The target is a cupin from Acidobacteriota, possibly one domain of a larger protein. Its site combines strand residues, chiefly Gly64 to Tyr71 and Tyr77 to Gln79, with nearby loop residues such as Val63, Met82 and Glu86. All structures and binding effects described here are computed, and none is measured.

Target sequence: MTLIRLAAQSKPEMTRVPQFENDRAVSWKSVIPPHTESTLHRHDRYRTVIGIVGGDLTTVSAVGRRTVTRYETGKAYWQEPMPPGETHKDVNDTSRTIELLVVEIKK

Starting antibody Fv: VH: QVQLQQPGAELVKPGASVKMSCKASGYTFTDYIMTWVKQRPGQGLEWIGDINFGNGATNYNEKFKSKATLTVDTSSSTAYMQLRSLTSEDSAVYYCAREDNGGDGYPDNEEYWGQGTSVTVSS VL: DIVLTQSPVSLAVSLGQRATISCRASESWGDITDGNLYWYQQKPGQAPKLLIYRVSNLESGIPARFSGSGSRTDFTLTIHPVEADDVATYYCQQGKYTTLTFGGGTKLEIK

Modelled complex:
């Protein structure tokens, strides 16, 4: 039985590359390969999002409503906390990797 | 082309409930969102809530959580809204609107609207 | 909830001229230029009809004399040239989050 297990194919997955964290902010780079999606999540804090490798990122609400946001390379975007109870997931429906640098503000 | 069929009018008594339909005709894809909107006479548009037709997931305007219940029947391609504990403030036209998503990586928000159900609550 | 304030409440425009309708939001889209800000036309006794989606995209079947623009908190629907068929009430609508809201409406008349 032992050796006919197919090697697990490495699927591209959305990842967060840590940048820094201190008592004022936490930062990571989201690397979002083509045709990948996050889990449902929410953002409780103010944040700045910076396009490192820009692209059209889709967010999908809990009911499945899709919204596209165009992030330009080299541009910074200020984002407010989501309303209480709001969730979404991020989806890259494009053929290119998107990379977004996030700086989330603590208190 | 998708068309949404709503009953034209409902006359109801205070304190009662009413359940109205929104029936889709045309193609039968089930992964879409049905949105409900209220408009009182001479006034603007107000969002009530929405429902994913395929899985029944709902979002409600907090203002309407105790007033409205959204459901779907996939076998008949019909969405329903029930309004309860009716008062004169509920007299309005109620629209359903269908939002279809595109398949090409950009949302292709084709929207289709019913012609509305006029609900009159009279004592 | 995001409040959308439309101005003017009504306007009268001569045939062939330009109509400009403003929508101001209580929360900014920042530098995002293709947010969920929509424009609808509604004639008496009829359902709303989508004109513009995501700030500036013209819906299929809508004449090119309708256009949308704006960013951050300030958005504009422009009709040029105005035709008699354009007599209606116009609404902006936002879908930035789960709770959708509409502006109060702007009536367009021909003078």
């Amino acid at each position: 039985m032992t050796l006919i297990r197919l090697a697990a194919q490495s699927k591209p997955e959305m990842t967060r590359v840590p940048q820094f964290e201190n008592d004022r902010a936490v930062s990571w780079k989201s690397v979002i390969p083509p045709h990948t999606e996050s889990t449902l999540h929410r953002h409780d804090r103010y944040r700045t999002v910076i396009g490192i490798v820009g692209g059209d990122l889709t967010t999908v609400s809990a009911v499945g409503r899709r919204t596209v946001t165009r992030y330009e390379t080299g541009k910074a975007y200020w984002q407010e906390p989501m309303p209480p109870g709001e969730t979404h997931k991020d989806v890259n429906d494009t053929s290119r990797t998107i990379e977004l640098l996030v700086v989330e503000i603590k208190k | 082309q998708v068309q949404l069929q709503q009953p034209g009018a409902e006359l109801v008594k205070p304190g009662a409930s009413v359940k109205m339909s929104c029936k889709a005709s045309g193609y039968t894809f089930t992964d879409y969102i049905m949105t409900w909107v209220k408009q009182r006479p001479g006034q603007g548009l107000e969002w009530i809530g929405d429902i994913n037709f395929g899985n029944g997931a709902t979002n409600y305007n907090e203002k309407f959580k105790s007033k409205a219940t959204l459901t779907v029947d996939t076998s008949s391609s019909t969405a329903y809204m029930q309004l309860r504990s009716l008062t004169s403030e509920d007299s309005a036209v109620y629209y359903c609107a269908r939002e279809d998503n595109g398949g090409d990586g950009y949302p292709d928000n084709e929207e289709y609207w019913g012609q509305g159900t006029s609900v009159t609550v009279s004592s | 909830d995001i409040v959308l304030t439309q101005s003017p409440v009504s306007l009268a425009v001569s045939l062939g001229q330009r109509a400009t309708i403003s929508c101001r939001a209580s929360e900014s889209w920042g530098d995002i230029t293709d947010g969920n800000l929509y424009w609808y036309q509604q004639k008496p006794g009829q359902a709303p009809k989508l004109l513009i989606y995501r700030v500036s995209n013209l819906e299929s079947g809508i004449p090119a004399r309708f256009s949308g623009s704006g960013s951050r908190t300030d958005f504009t629907l422009t009709i040029h040239p105005v035709e008699a068929d354009d007599v209606a009430t116009y609404y902006c609508q936002q879908g930035k989050y789960t709770t959708l809201t509409f502006g109060g409406g702007t009536k367009l008349e021909i003078k």

The prefixes H: and L: mark the antibody's heavy and light chains, and unprefixed residues belong to the target. Numbering is sequential along each chain. Each variant is compared with the reference, the best design up to that point.

In the starting design, Arg65 forms salt bridges with H:Asp50 and H:Glu99 and a hydrogen bond with H:Thr35. H:Ile33, H:Asn52, H:Ala57 and H:Asn59 surround Val63, while the light chain reaches from Thr67 to Glu86.

The first variant, H:T35E with L:Y97N, is disfavored by the calculation. It has no reliable pose. H:Glu35 would add a third acid near Arg65, possibly crowding the site, and L:Asn97 lacks the aromatic ring that lies against Met82 and Pro83. The starting design remains the reference.

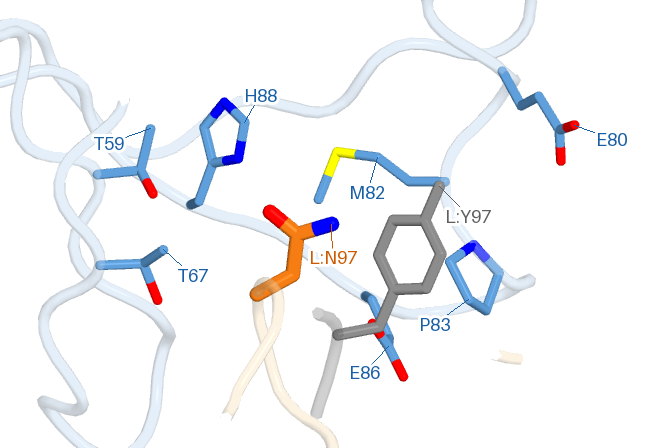
L:Y97N is shown near Met82, Pro83 and Glu86, with the old side chain in gray, the new one in orange and target residues in blue. Here and below, any dashes link polar atoms that lie close in one sampled model; the text counts only contacts that most of the models share.

With L:I32G, L:D34N and L:G35L in CDR-L1, predicted affinity rises. The pose shifts: L:Gly32 gives up the isoleucine's packing against Thr69 and Tyr77, and position 34 still only grazes Val68. L:Leu35 packs against Val68 and Arg70 and forms a backbone hydrogen bond with Val68, where glycine had no steady contact. L:Thr33 and L:Asn36 also gain hydrogen bonds to the backbones of Arg70 and Val68, respectively, suggesting that the loop now pairs with the target strand. This variant becomes the reference.

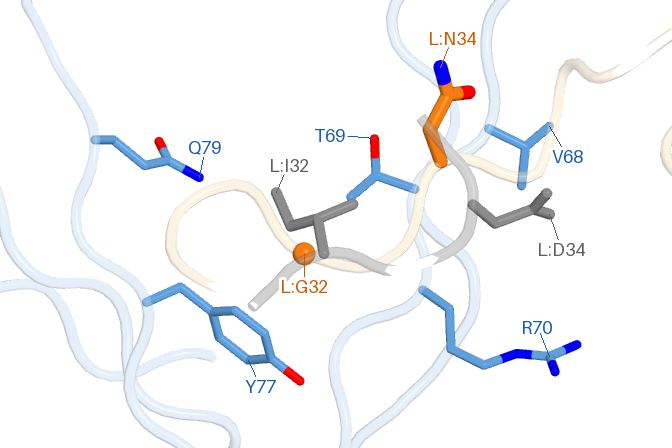
L:I32G and L:D34N are shown with Val68, Thr69, Arg70, Tyr77 and Gln79.

H:D104P with L:L100I leaves predicted affinity essentially unchanged. Neither residue at H:104, in CDR-H3, touches the target steadily, and in CDR-L3 isoleucine rests against Arg65 as leucine does. Neither edit is kept.

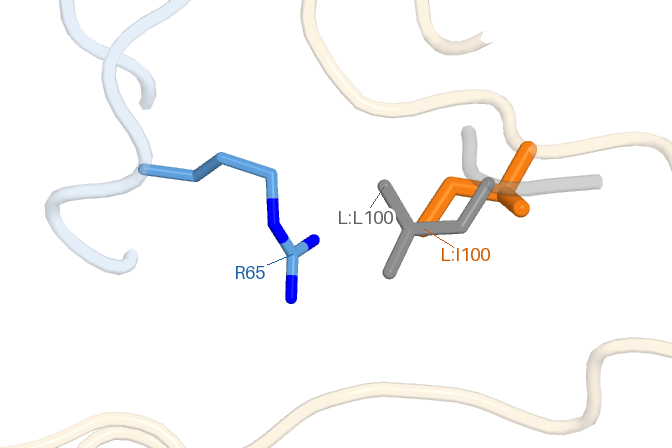
L:L100I is shown beside Arg65.

The pair H:N101T and L:T33G is predicted to improve binding greatly. H:Thr101 settles against Gly64, which the asparagine only brushed. L:Gly33 retains the backbone hydrogen bond with Arg70, and L:Arg54 gains one to the Arg66 backbone. Glycine's flexibility may help the loop fit the strand, although the two contributions cannot be separated. Both edits enter the reference.

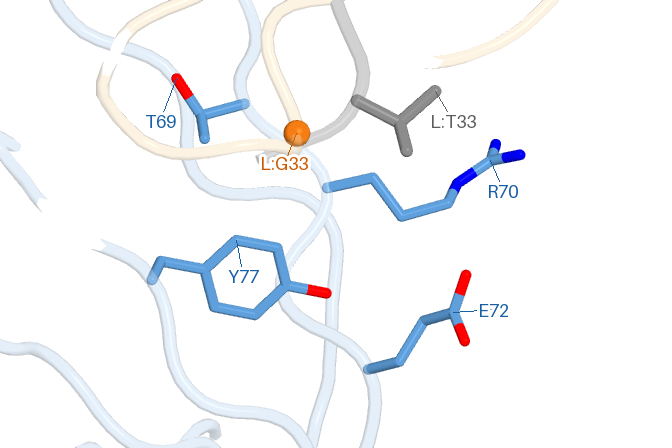
L:T33G is shown with Thr69, Arg70, Glu72 and Tyr77.

For H:I33D with L:N34Q, predicted affinity falls sharply. The complex cannot be placed with confidence. L:Asn34 is marginal to the interface, whereas H:Ile33 in CDR-H1 lies against Val63 and Arg65, so replacing that nonpolar surface with a charge is the likelier cause. The reference stands.

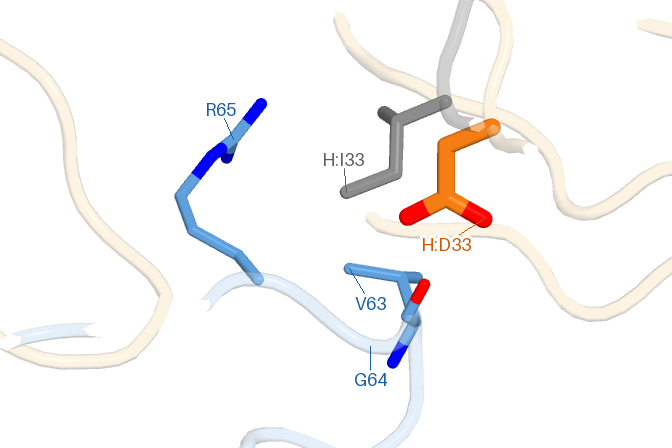
H:I33D is overlaid on the reference pose beside Val63, Gly64 and Arg65.

Combining H:I33E with L:G33F makes the modelled interaction much weaker. Again no dependable pose emerges, and the edits are dropped. The longer acid is probably also a poor partner for Val63, and phenylalanine may obstruct the backbone approach to Arg70.

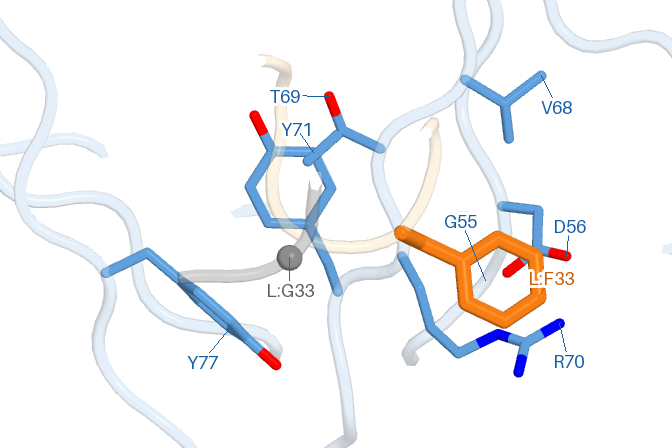
L:G33F is overlaid on the reference pose near Thr69, Arg70, Tyr71 and Tyr77.

L:N36S with L:L100V is strongly disfavored by the calculation. The binding mode becomes uncertain, and the variant is set aside. Both side chains are shortened: serine may not reproduce the asparagine's contact with Thr67 and hydrogen bond to the Val68 backbone, and valine may fall short of Arg65.

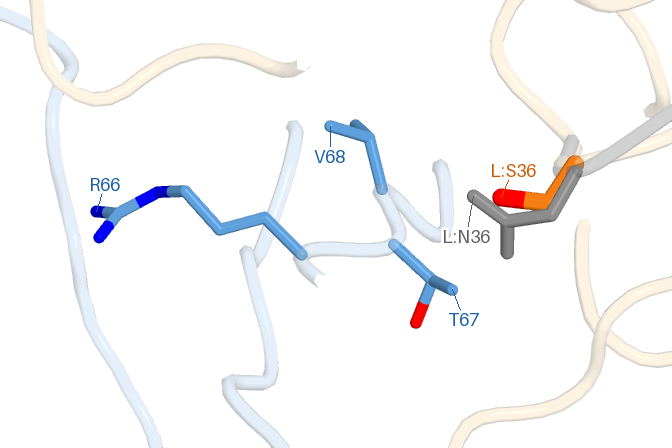
L:N36S is shown with Arg66, Thr67 and Val68.

Predicted affinity for H:T58K with L:L35Y is far lower. No well-defined pose is found. H:Thr58 in CDR-H2 only skims Val63, so the more plausible difficulty is fitting tyrosine where leucine meets Val68 and Arg70. The reference is retained.

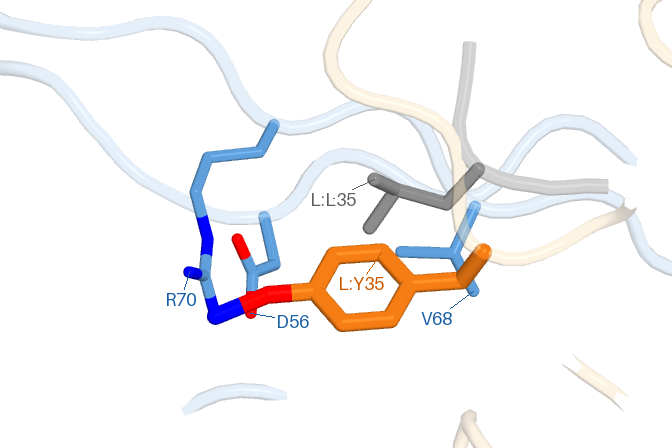
L:L35Y is shown with Asp56, Val68 and Arg70.

H:N59T with L:D31G has no appreciable effect on predicted binding. H:Thr59 makes less contact with Val63, and L:Gly31 loses the packing against Gln79 while keeping the backbone hydrogen bond with Trp78. Gains elsewhere, including a salt bridge from L:Lys96 to Glu80, may offset these losses. The edits are not carried forward.

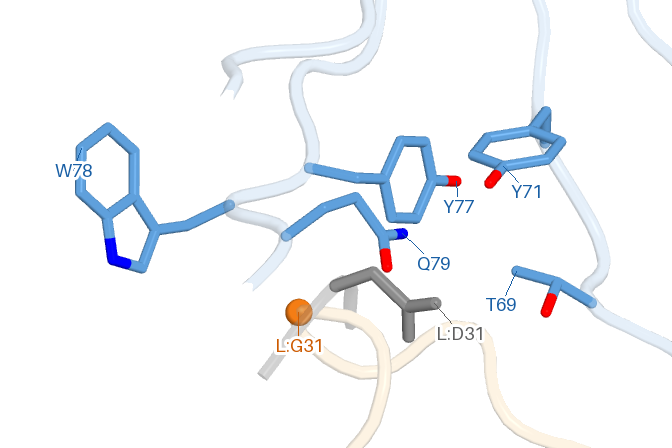
L:D31G is shown near Tyr77, Trp78 and Gln79.

Together, H:A57W, H:N59Y and L:L35D are predicted to impair binding severely. The variant lacks a trustworthy pose and is discarded. Large rings may overfill the space around Val63, while aspartate, despite the nearby Arg70, offers little nonpolar surface to Val68.

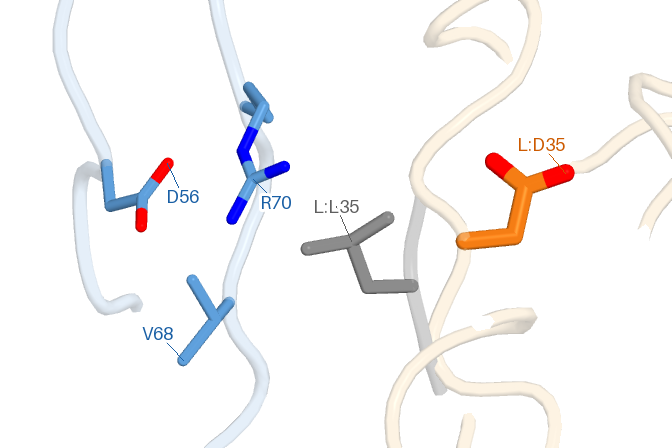
L:L35D is shown with Asp56, Val68 and Arg70.

With H:N59K and L:L100Q, the modelled interaction gets weaker. H:Lys59 trades contact with Val63 for a salt bridge to Glu86, and L:Gln100 only grazes Arg65. L:Thr98 exchanges packing against Glu86 for Ser61, and L:Arg54 loses its hydrogen bond to Arg66. The new charge pair apparently does not compensate, and the reference stays.

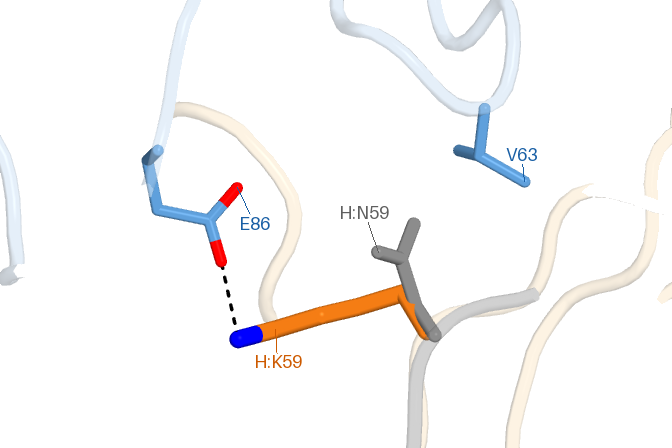
H:N59K is shown with Val63 and Glu86.

H:I33W with L:G33W gives a much lower predicted affinity. Its placement on the target is unresolved, and it is not kept. Tryptophan may be too large at either position, though no variant tests these edits separately.

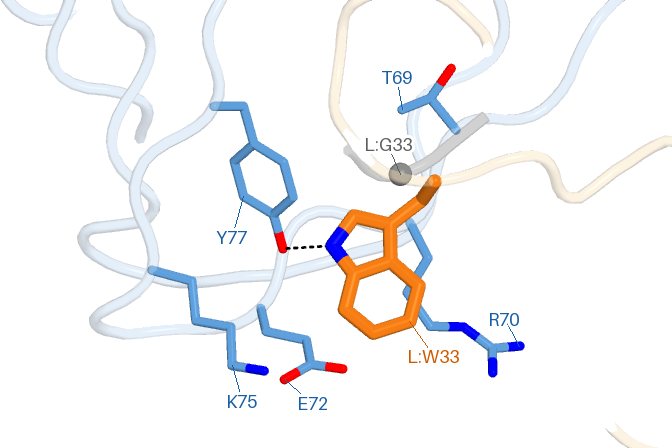
L:G33W is shown near Thr69, Arg70, Lys75 and Tyr77.

On introducing H:T35N and H:N52D, predicted affinity drops steeply. H:Asn35 still hydrogen-bonds to Arg65, but H:Asp52 loses the bond to the Val63 backbone, probably because a carboxylate cannot donate as the amide does. H:Ala57 and H:Asn59 also lose their packing against Val63, as does L:Thr98 against Glu86. The reference is unchanged.

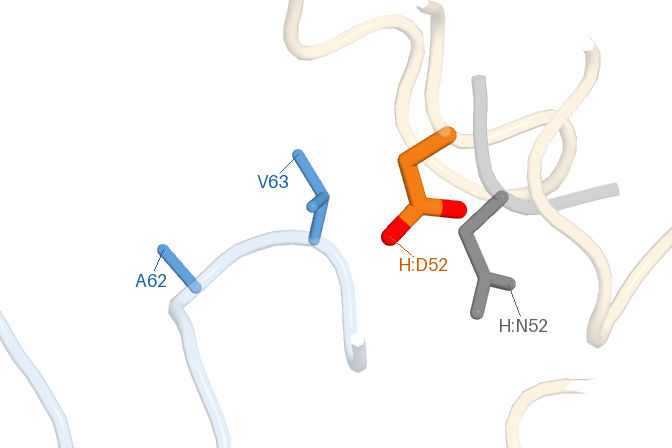
H:N52D is shown with Ala62 and Val63.

The combination of H:T58V, L:D31F and L:G32E is disfavored by the calculation. H:58 remains peripheral. L:Glu32 gains packing against Lys75 and Tyr77 and a salt bridge to Lys75, but L:Phe31 loses the Trp78 backbone bond and the Gln79 contact. These losses, with that of H:Asn59 at Val63, seem to outweigh the gains, and the edits are dropped.

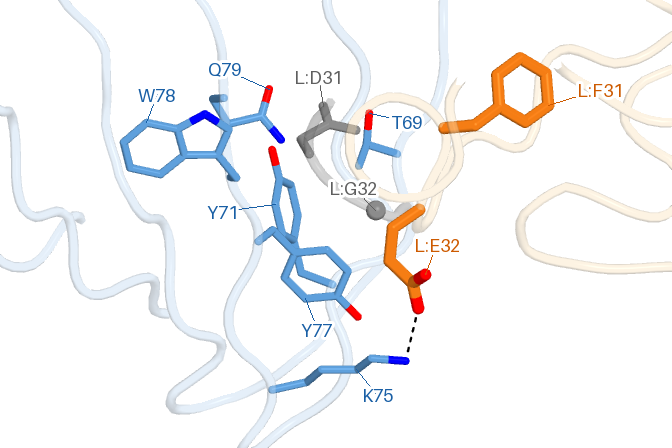
L:G32E and L:D31F are shown near Lys75, Tyr77, Trp78 and Gln79.

When H:D104P is paired with L:L100Q, predicted affinity is higher. H:Pro104 comes into light contact with Asp93, and L:Gln100 keeps the leucine's packing against Arg65. L:Gly32 gains backbone hydrogen bonds to Trp78 and Gln79, while H:Asn59 leaves Val63. The local contacts explain little, and both edits appeared earlier with other partners without benefit, so neither can be credited alone. This variant becomes the reference.

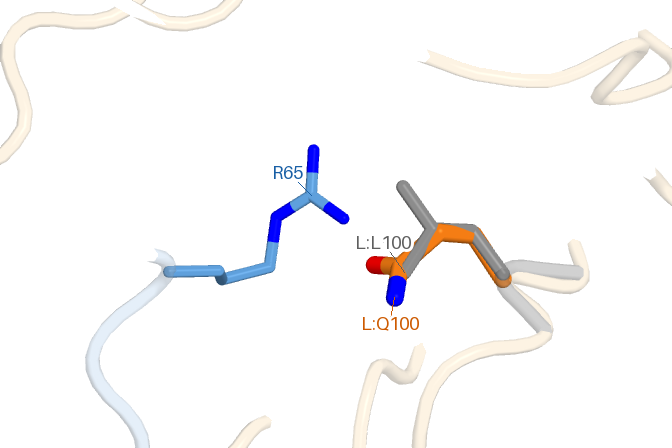
L:L100Q is shown beside Arg65.

H:D50L with H:G103W is predicted to impair binding. H:Leu50 packs against Val63 and H:Trp103 against Arg66, which glycine scarcely reached. However, Arg65 loses both the H:Asp50 salt bridge and the H:Thr35 hydrogen bond, and H:Asn52 and H:Thr101 lose their packing. The added nonpolar contact and a new bond from the L:Gly95 backbone to Arg65 appear insufficient, so the reference stands.

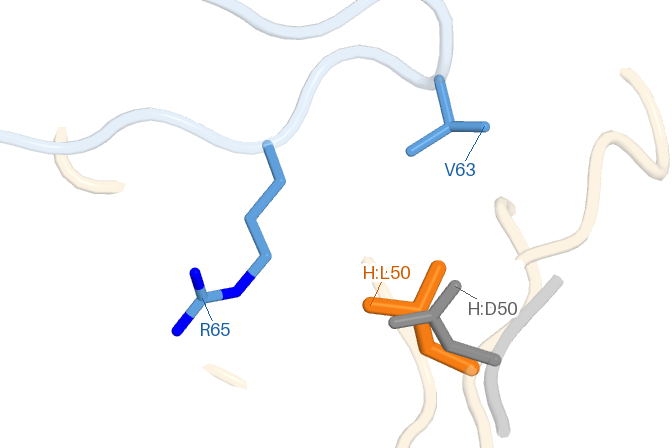
H:D50L is shown with Val63 and Arg65.

The best design overall carries H:N101T, H:D104P, L:I32G, L:T33G, L:D34N, L:G35L and L:L100Q. Its interface is modelled with confidence, and its predicted affinity is far higher than that of the starting design.

Final design: VH: QVQLQQPGAELVKPGASVKMSCKASGYTFTDYIMTWVKQRPGQGLEWIGDINFGNGATNYNEKFKSKATLTVDTSSSTAYMQLRSLTSEDSAVYYCAREDTGGPGYPDNEEYWGQGTSVTVSS VL: DIVLTQSPVSLAVSLGQRATISCRASESWGDGGNLNLYWYQQKPGQAPKLLIYRVSNLESGIPARFSGSGSRTDFTLTIHPVEADDVATYYCQQGKYTTQTFGGGTKLEIK

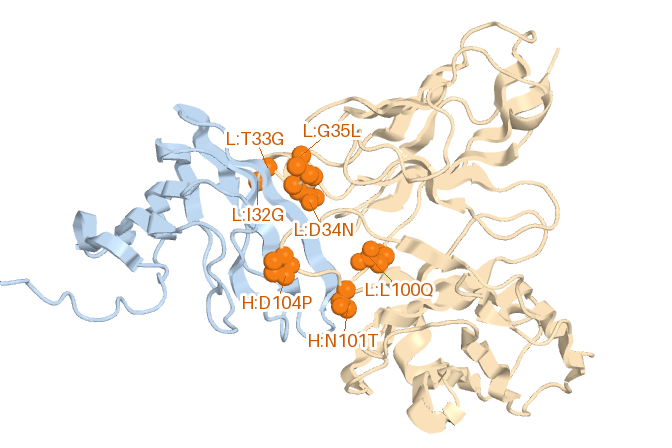
The final complex is shown with the target in pale blue, the antibody in pale orange and the side chains that differ from the start as orange spheres.

The predictions favor a binder that surrounds Arg65 with acids at H:50 and H:99 and a threonine at H:35, and that meets Val63 and Gly64 with isoleucine at H:33, a hydrogen-bond donor at H:52, alanine at H:57 and threonine at H:101. They also favor a CDR-L1 whose backbone bonds to Val68, Arg70 and Trp78, with glycines at L:32 and L:33, leucine at L:35 and asparagine at L:36. L:Tyr97 against Met82 and Pro83 and L:Thr98 against Glu86 complete the interface, while L:100 accepts leucine, isoleucine or glutamine, depending on context.

Because edits always come in combination, these position preferences are inferences. The calculations argue against acids or large rings at H:33 and L:35, aromatic residues at L:33, and trading backbone hydrogen bonds or the Arg65 network for peripheral salt bridges or extra bulk.